Researcher: The target is a flavodoxin from Actinomycetes, and the starting design is a 63-residue minibinder.

Target sequence: MNTIDGPILVVYASRHGATQAIADRIATTLTGAGHRVDLRAAHERLDVSDYDTFVIGSAIHGNCWLRDASDFVDRNIDHLTTRPVWLFSSGPLGTDTTDAAGRDLRTSSVPTDVTEFSQAIHPRDHRVFFGALDAATLSASEKAVRRLPALRGLMPEGDFRNWAQIEAWARDVAAQARQPDPPTGRTKPCHDQ

Starting binder: MYTAEELLKIIKEEMKYIPSLSKEELEDYLDAVEEIVKMFYPVPEASLEKFREDMRKNWRESQ

This is the structural model for those sequences.
Amino acid sequence: MNTIDGPILVVYASRHGATQAIADRIATTLTGAGHRVDLRAAHERLDVSDYDTFVIGSAIHGNCWLRDASDFVDRNIDHLTTRPVWLFSSGPLGTDTTDAAGRDLRTSSVPTDVTEFSQAIHPRDHRVFFGALDAATLSASEKAVRRLPALRGLMPEGDFRNWAQIEAWARDVAAQARQPDPPTGRTKPCHDQ
Amino acid sequence: MYTAEELLKIIKEEMKYIPSLSKEELEDYLDAVEEIVKMFYPVPEASLEKFREDMRKNWRESQ
């Protein structure tokens, strides 16, 4: 049994700050639960061998994680397959919890590359969170294009993050990170002679 | 709701009436359209390439 709380690395990729803020709240919640936590952007070069546990997340673009986050996973895949990993994604905007087909956005928004690399790293959980958009963070060309009538309905401005859900998830991560890996279902022999 | 290709077609119509873009401004707008549409749609690369080429052709013909 391993009762030593090794450091947790929280890694994020974010374009406009919403996912960075989610990662920060996760790291703060884990720290408040008594873990040692580093928070890093996915593009940073660092030696992942210093960390026992990983929480990795990204904004969703085009049904995939941002490249910095997927590159981080690919670059470190051999280490990540041997350690506890949690994943999160941030993408949905607005107050509706379903897409136009009636599907739950938190289920239907799972990125394709997350599905693919989860085959290797077997994360303990993956959670999709709603995001936020502050239009002031957009470039001049993005602001101009966003005003086109065809695009107005796609980018609602607002903060749609549910911080209570994010914090509750992070507390579950903190609790599970203190536990040894779940049993594989093997039973020990009753005895040996 | 539109498919990603239908959306790009509508955007192409809306953009062709933006007057007096420099070549640099056109490329910035094309990059912005790509980034914004990709936030919400898995978009085939071929569709994005066609959109860019159509917009560049329209721009050249307006000069």

Where do they meet?

Modeller: Mainly at a hydrophobic patch formed by target V145, L148, A150, L151, L154 and M155, which the binder's first two helices cover. The second helix also reaches a polar edge at target R15, H61 and G62. All structures and outcomes here come from computational prediction, not laboratory measurement. Each variant is compared with the template, the best design so far.

Researcher: How would you classify the effect of binder mutations D28Y, V37L and M39Q on affinity, writing them as D28->Y, V37->L and M39->Q?

Modeller: Predicted neutral, so the template stays. On the second helix, Y28 gains a hydrogen bond to the target's S141 backbone, and the longer L37 reaches target L151. Q39 trades packing against target H61 and M155 for contact with R15 and a hydrogen bond to E142. Binder L7 and I10 lose target A150, so gains and losses may cancel.

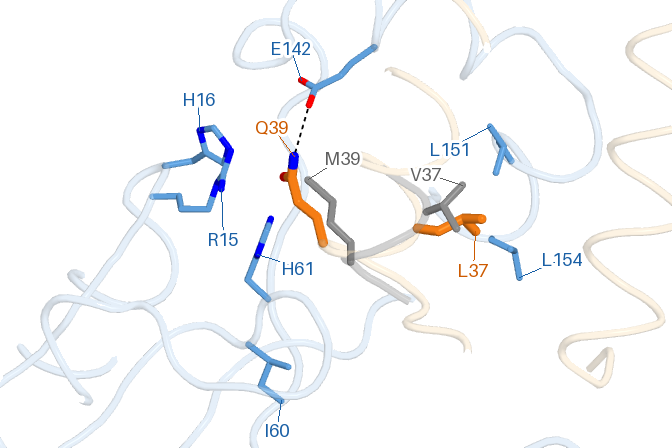
M39->Q and V37->L near target R15, H61, E142 and L151, with old side chains gray, new ones orange and target residues blue. Each close-up shows one of several predicted models, with close polar atoms joined by dashes; the discussion ignores those that don't recur across predictions.

Researcher: How would D28->E change engagement with the target?

Modeller: It leaves predicted engagement unchanged and is not kept. Glutamate adds length with the same charge, but like aspartate it only grazes target S141.

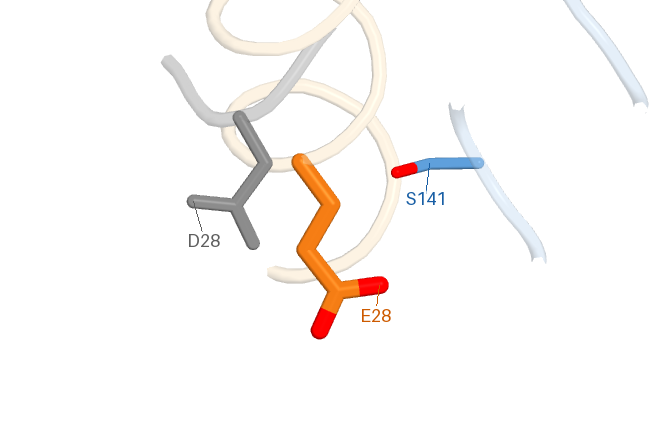
D28->E beside target S141.

Researcher: If we introduce I11->S and E35->D, should we expect improvement?

Modeller: No, expect a decline, so neither is adopted. In the first helix, I11 rests against target L151, whereas the small, polar S11 meets L148. On the second helix, E35 forms a salt bridge with target R15, but the shorter D35 finds no steady partner. The binder takes a different pose, and either mutation could be responsible.

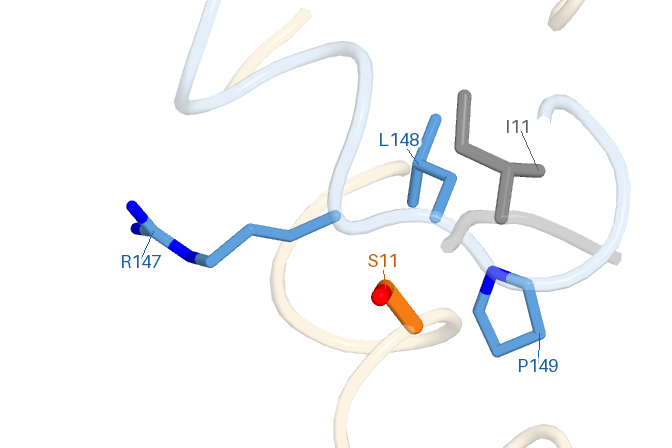
I11->S near target R147, L148 and P149, with the old binder laid onto the new pose.

Researcher: Which label fits E14->D with M15->S: beneficial, detrimental or neutral?

Modeller: Detrimental in the prediction, and the template stands. Binder E14 lies against target L148, P149 and A150 and hydrogen-bonds to the A150 backbone, while binder M15 also covers L148. D14 loses that bond, and both replacements merely brush the surface. The first helix probably needs more reach at one or both positions.

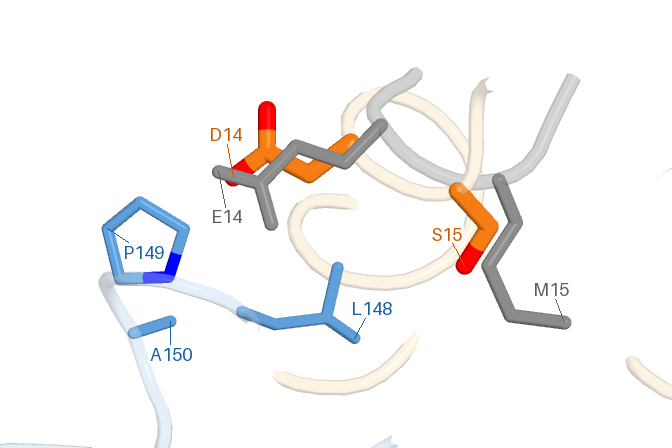
E14->D and M15->S beside target L148, P149 and A150.

Researcher: Is the M39->F variant likely to gain or lose affinity?

Modeller: Likely neither; predicted affinity holds, and M39 stays. The ring keeps contact with target H61 but loses M155. A backbone hydrogen bond to target G62 passes from binder K38 to F39, which looks like an exchange with no net gain.

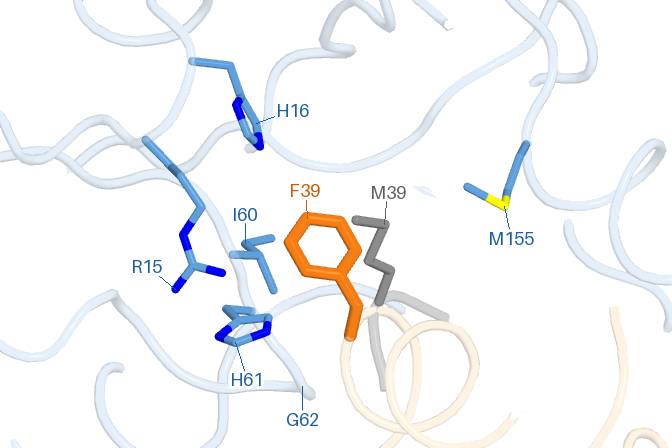
M39->F near target H61, G62 and M155.

Researcher: How would you classify M39->Y?

Modeller: Predicted neutral, and not retained. Tyrosine behaves like phenylalanine, touching target H61, giving up M155 and taking over the backbone bond to G62. Its hydroxyl appears to add nothing useful.

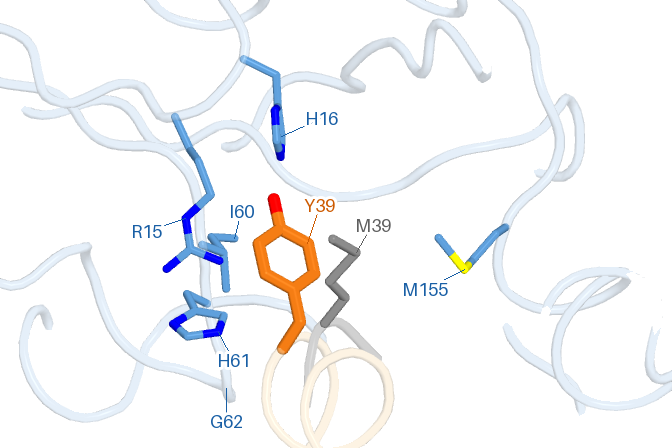
M39->Y near target H61, G62 and M155.

Researcher: What would I10->T do to engagement?

Modeller: Modelled engagement stays about the same, so I10 remains. Both side chains touch target A150 from the first helix, suggesting that a smaller, more polar residue can serve for this contact.

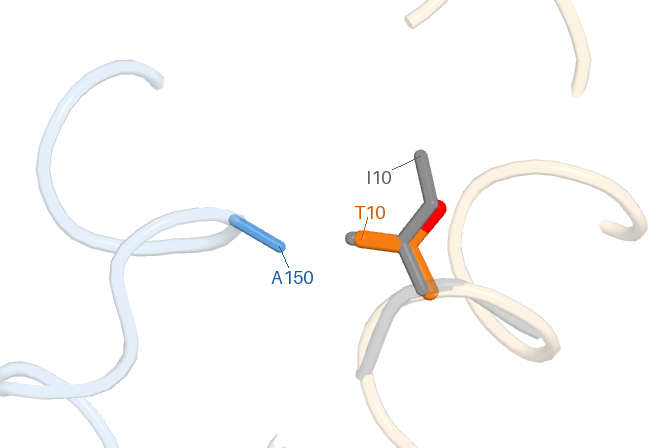
I10->T beside target A150, with the old binder laid onto the new pose.

Researcher: Should we expect F40->M to improve the binder?

Modeller: Yes, improvement is expected, and this becomes the template. At the end of the second helix, F40 contacts target L93, L154 and M155; methionine keeps L154 and M155. Binder E35 gains a hydrogen bond to target H16, though it also approaches the like-charged E142. A flexible side chain may let the helix settle better than the rigid ring does in this pose.

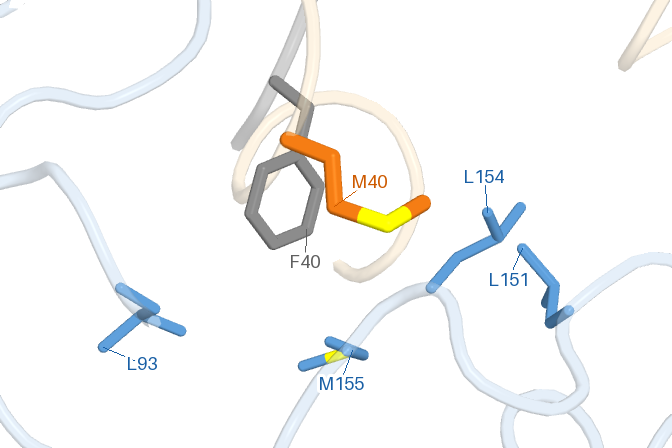
F40->M among target L93, L151, L154 and M155.

Researcher: What label would you choose for Y29->F with M39->P?

Modeller: Detrimental, by prediction, so both are dropped. Y29 touches target A144, and F29 extends that to V145 and L148. However, M39's packing against target H16 and M155 gives way to a glancing contact between P39 and target G62. The pose shifts, and binder L7, I10 and M15 lose contacts. Proline lacks a backbone amide hydrogen and may disturb the second helix, though its effect is not isolated.

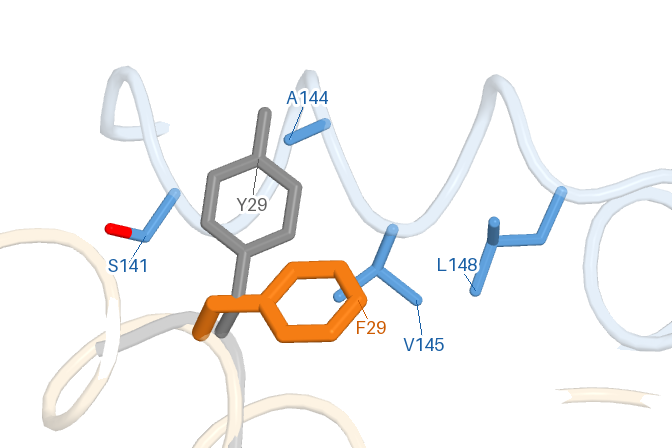
Y29->F near target A144, V145 and L148, with the old binder laid onto the new pose.

Researcher: Would E35->D with P44->S gain or lose affinity?

Modeller: It is predicted to lose affinity, leaving the template as it is. D35 keeps the salt bridge to target R15 and stays near the negative E142, but loses E35's hydrogen bonds to target H16 and H61. Shorter reach may be costly in this pose. Binder loop position 44 has no steady target contact either way, although removing proline could loosen the loop.

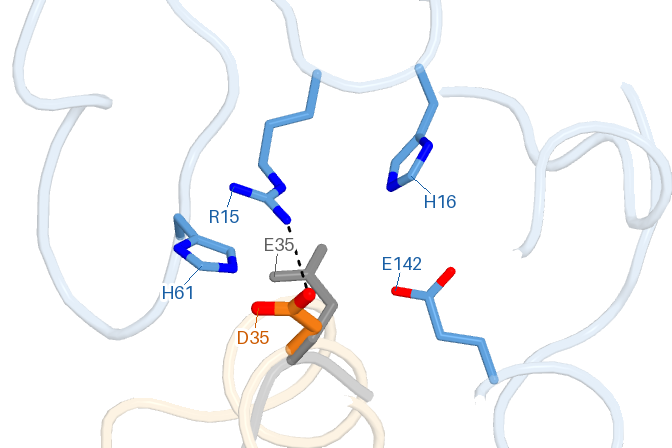
E35->D among target R15, H16, H61 and E142.

Researcher: Is I18->E with M40->Y enhancing, neutral or detrimental for affinity?

Modeller: Strongly detrimental in the prediction, so the pair is set aside. M40 contacts target L154 and M155, while Y40 lies against target L93, M155 and P156, hydrogen-bonding to the M155 and P156 backbones. Binder I36 loses target L151, and binder M39 loses target M155, so the new bonds may come at the expense of hydrophobic packing. Binder loop position 18 has no steady target contact before or after, but a charge there could unsettle the fold.

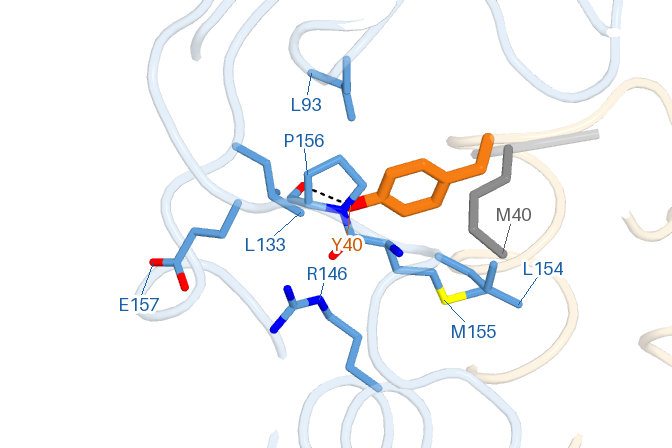
M40->Y near target L93, L154, M155 and P156.

Researcher: If we introduce A32->V, M40->Y and S47->E, should the binder improve?

Modeller: Yes, improvement is expected, and all three enter the template. The pose shifts. Where M40 touches target L154 and M155, Y40 sits against target L105 and L154, hydrogen-bonds to the L93 backbone and makes a backbone-to-backbone bond with A100. V32 puts more bulk against alanine's partners, target S141, E142 and V145. Position 47, in the binder's third helix, still has no steady contact, and binder L7 and I10 lose target A150. Tyrosine's value seems to depend on its setting, but no single mutation can take the credit.

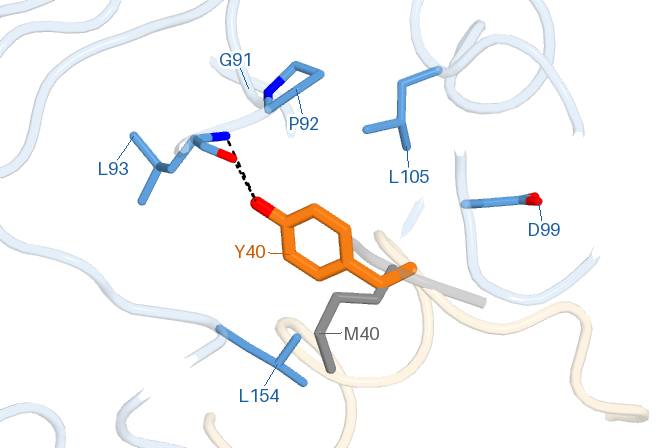
M40->Y near target L93, L105 and L154, with the old binder laid onto the new pose.

Researcher: How would L21->E change engagement?

Modeller: It strengthens predicted engagement and is carried forward. Neither residue at this binder loop position makes steady contact with the target, and binder M15 loses its contact with target L148. The contacts do not explain the gain.

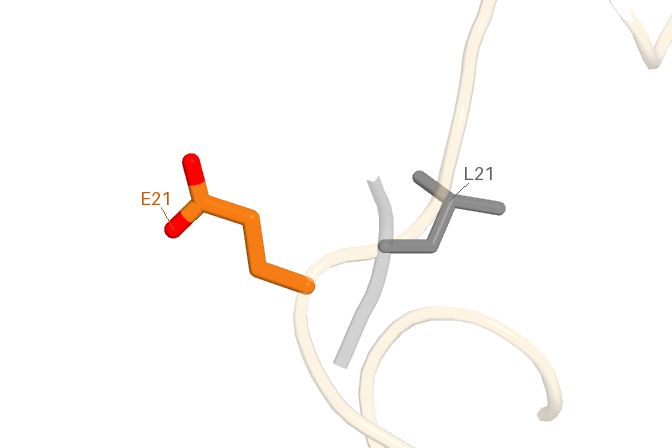
L21->E, with no target residue close enough to be drawn.

Researcher: Which label suits E14->Y, V32->F and E35->R together?

Modeller: Severely detrimental, as predicted, and none is kept. The variant cannot be placed reliably on the target, so its contacts are unknown. In the template, E14 bonds to the target's A150 backbone, V32 fits against target S141, E142 and V145, and E35 pairs with target R15. Large rings might crowd the interface, and arginine might repel R15, but these possibilities cannot be separated.

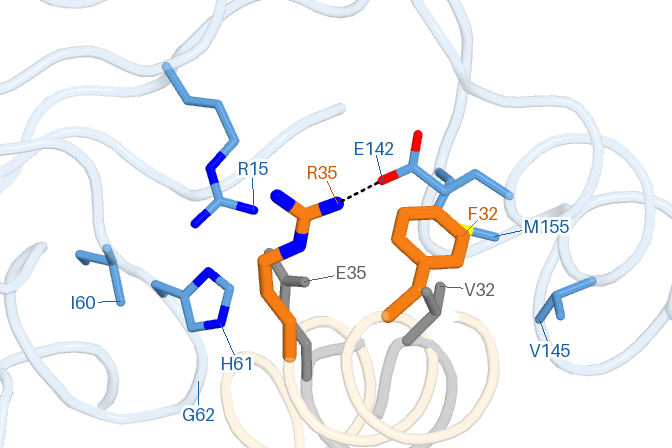
E35->R and V32->F with target R15, H61, E142 and V145.

Researcher: Is P42->E likely to gain or lose affinity?

Modeller: A loss is predicted, so P42 stays. From the loop after the second helix, proline rests against target A101 and R103. Glutamate holds neither, despite arginine's opposite charge. Binder Y40 also loses its backbone bond with target A100, while gaining a bond to the L154 backbone. Proline's rigidity may keep this stretch aligned with the target loop.

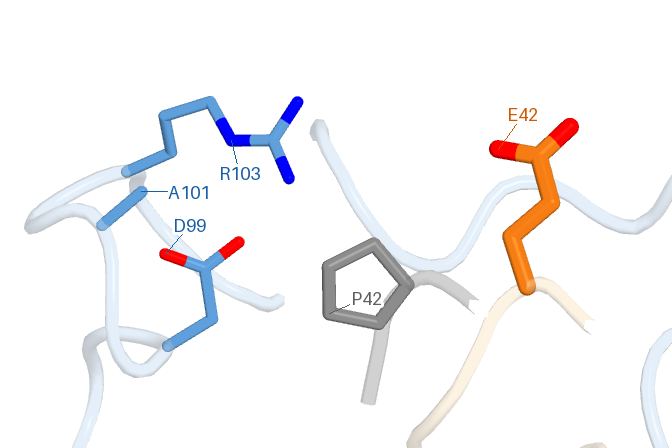
P42->E near target D99, A101 and R103.

Researcher: How would you classify Y29->R with E35->D?

Modeller: Enhancing for predicted affinity, and both join the template. R29 keeps tyrosine's contacts with target S141 and V145 but not A144. D35 preserves the salt bridge to target R15 and the hydrogen bond to H61, adds a bond to the G62 backbone, and avoids glutamate's closeness to target E142. Binder M15 regains target L148. Earlier variants containing D35 fare worse, so the shorter acid may suit this shifted pose in particular, or R29 may supply the gain.

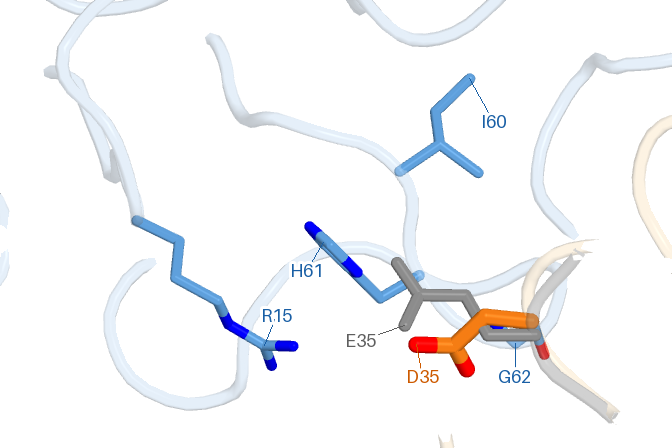
E35->D beside target R15, I60, H61 and G62.

Researcher: How would Y40->F affect engagement?

Modeller: It greatly weakens predicted engagement, so Y40 remains. Only a hydroxyl is removed, yet the hydrogen bonds to target L93 and A100 and the contact with L105 disappear, leaving L154. Binder D35 and K38 also lose their bonds to target G62. The hydroxyl probably anchors this pose through the L93 backbone, supporting the neighbouring bonds too.

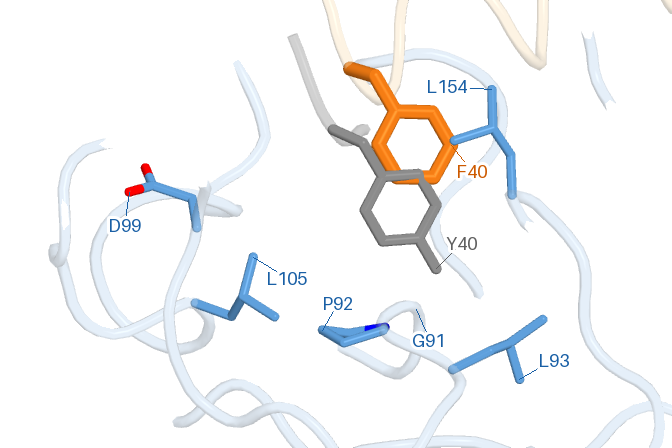
Y40->F near target L93, L105 and L154.

Researcher: Which design is best overall?

Modeller: The one carrying L21->E, Y29->R, A32->V, E35->D, F40->Y and S47->E. It is predicted to be far better than the start, with a confidently modelled interface.

Final binder: MYTAEELLKIIKEEMKYIPSESKEELEDRLDVVEDIVKMYYPVPEAELEKFREDMRKNWRESQ

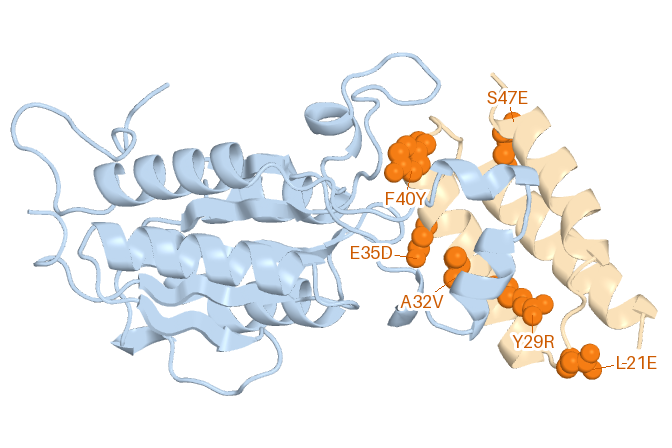
The final complex, with the target pale blue, the binder pale orange and side chains that differ from the start as orange spheres.

Researcher: What does this target want from a binder?

Modeller: The predictions favor hydrophobic coverage flanked by well-placed hydrogen bonds. Binder I11, M15, I18, V32, V33 and I36 cover the patch around target V145, L148, L151, L154 and M155, while the long E14 reaches the target's A150 backbone. At the polar edge, they favor an acid at binder position 35 facing target R15 and H61, with the better length apparently depending on context.

The clearest preference in the final pose is tyrosine at binder position 40, bonded to the target's L93 backbone. Proline at 42 is favored over glutamate against target A101 and R103. Glutamate at binder position 21 also helps, without steady target contact.

Binder positions 10, 28 and 39 tolerate some change, at least in the starting design. The predictions argue against removing the Y40 hydroxyl. With less certainty, because these mutations come in combinations, they also disfavor shrinking binder residues 11, 14 and 15, a negative charge at 18, proline at 39, and large rings at 14 and 32 alongside a positive charge at 35.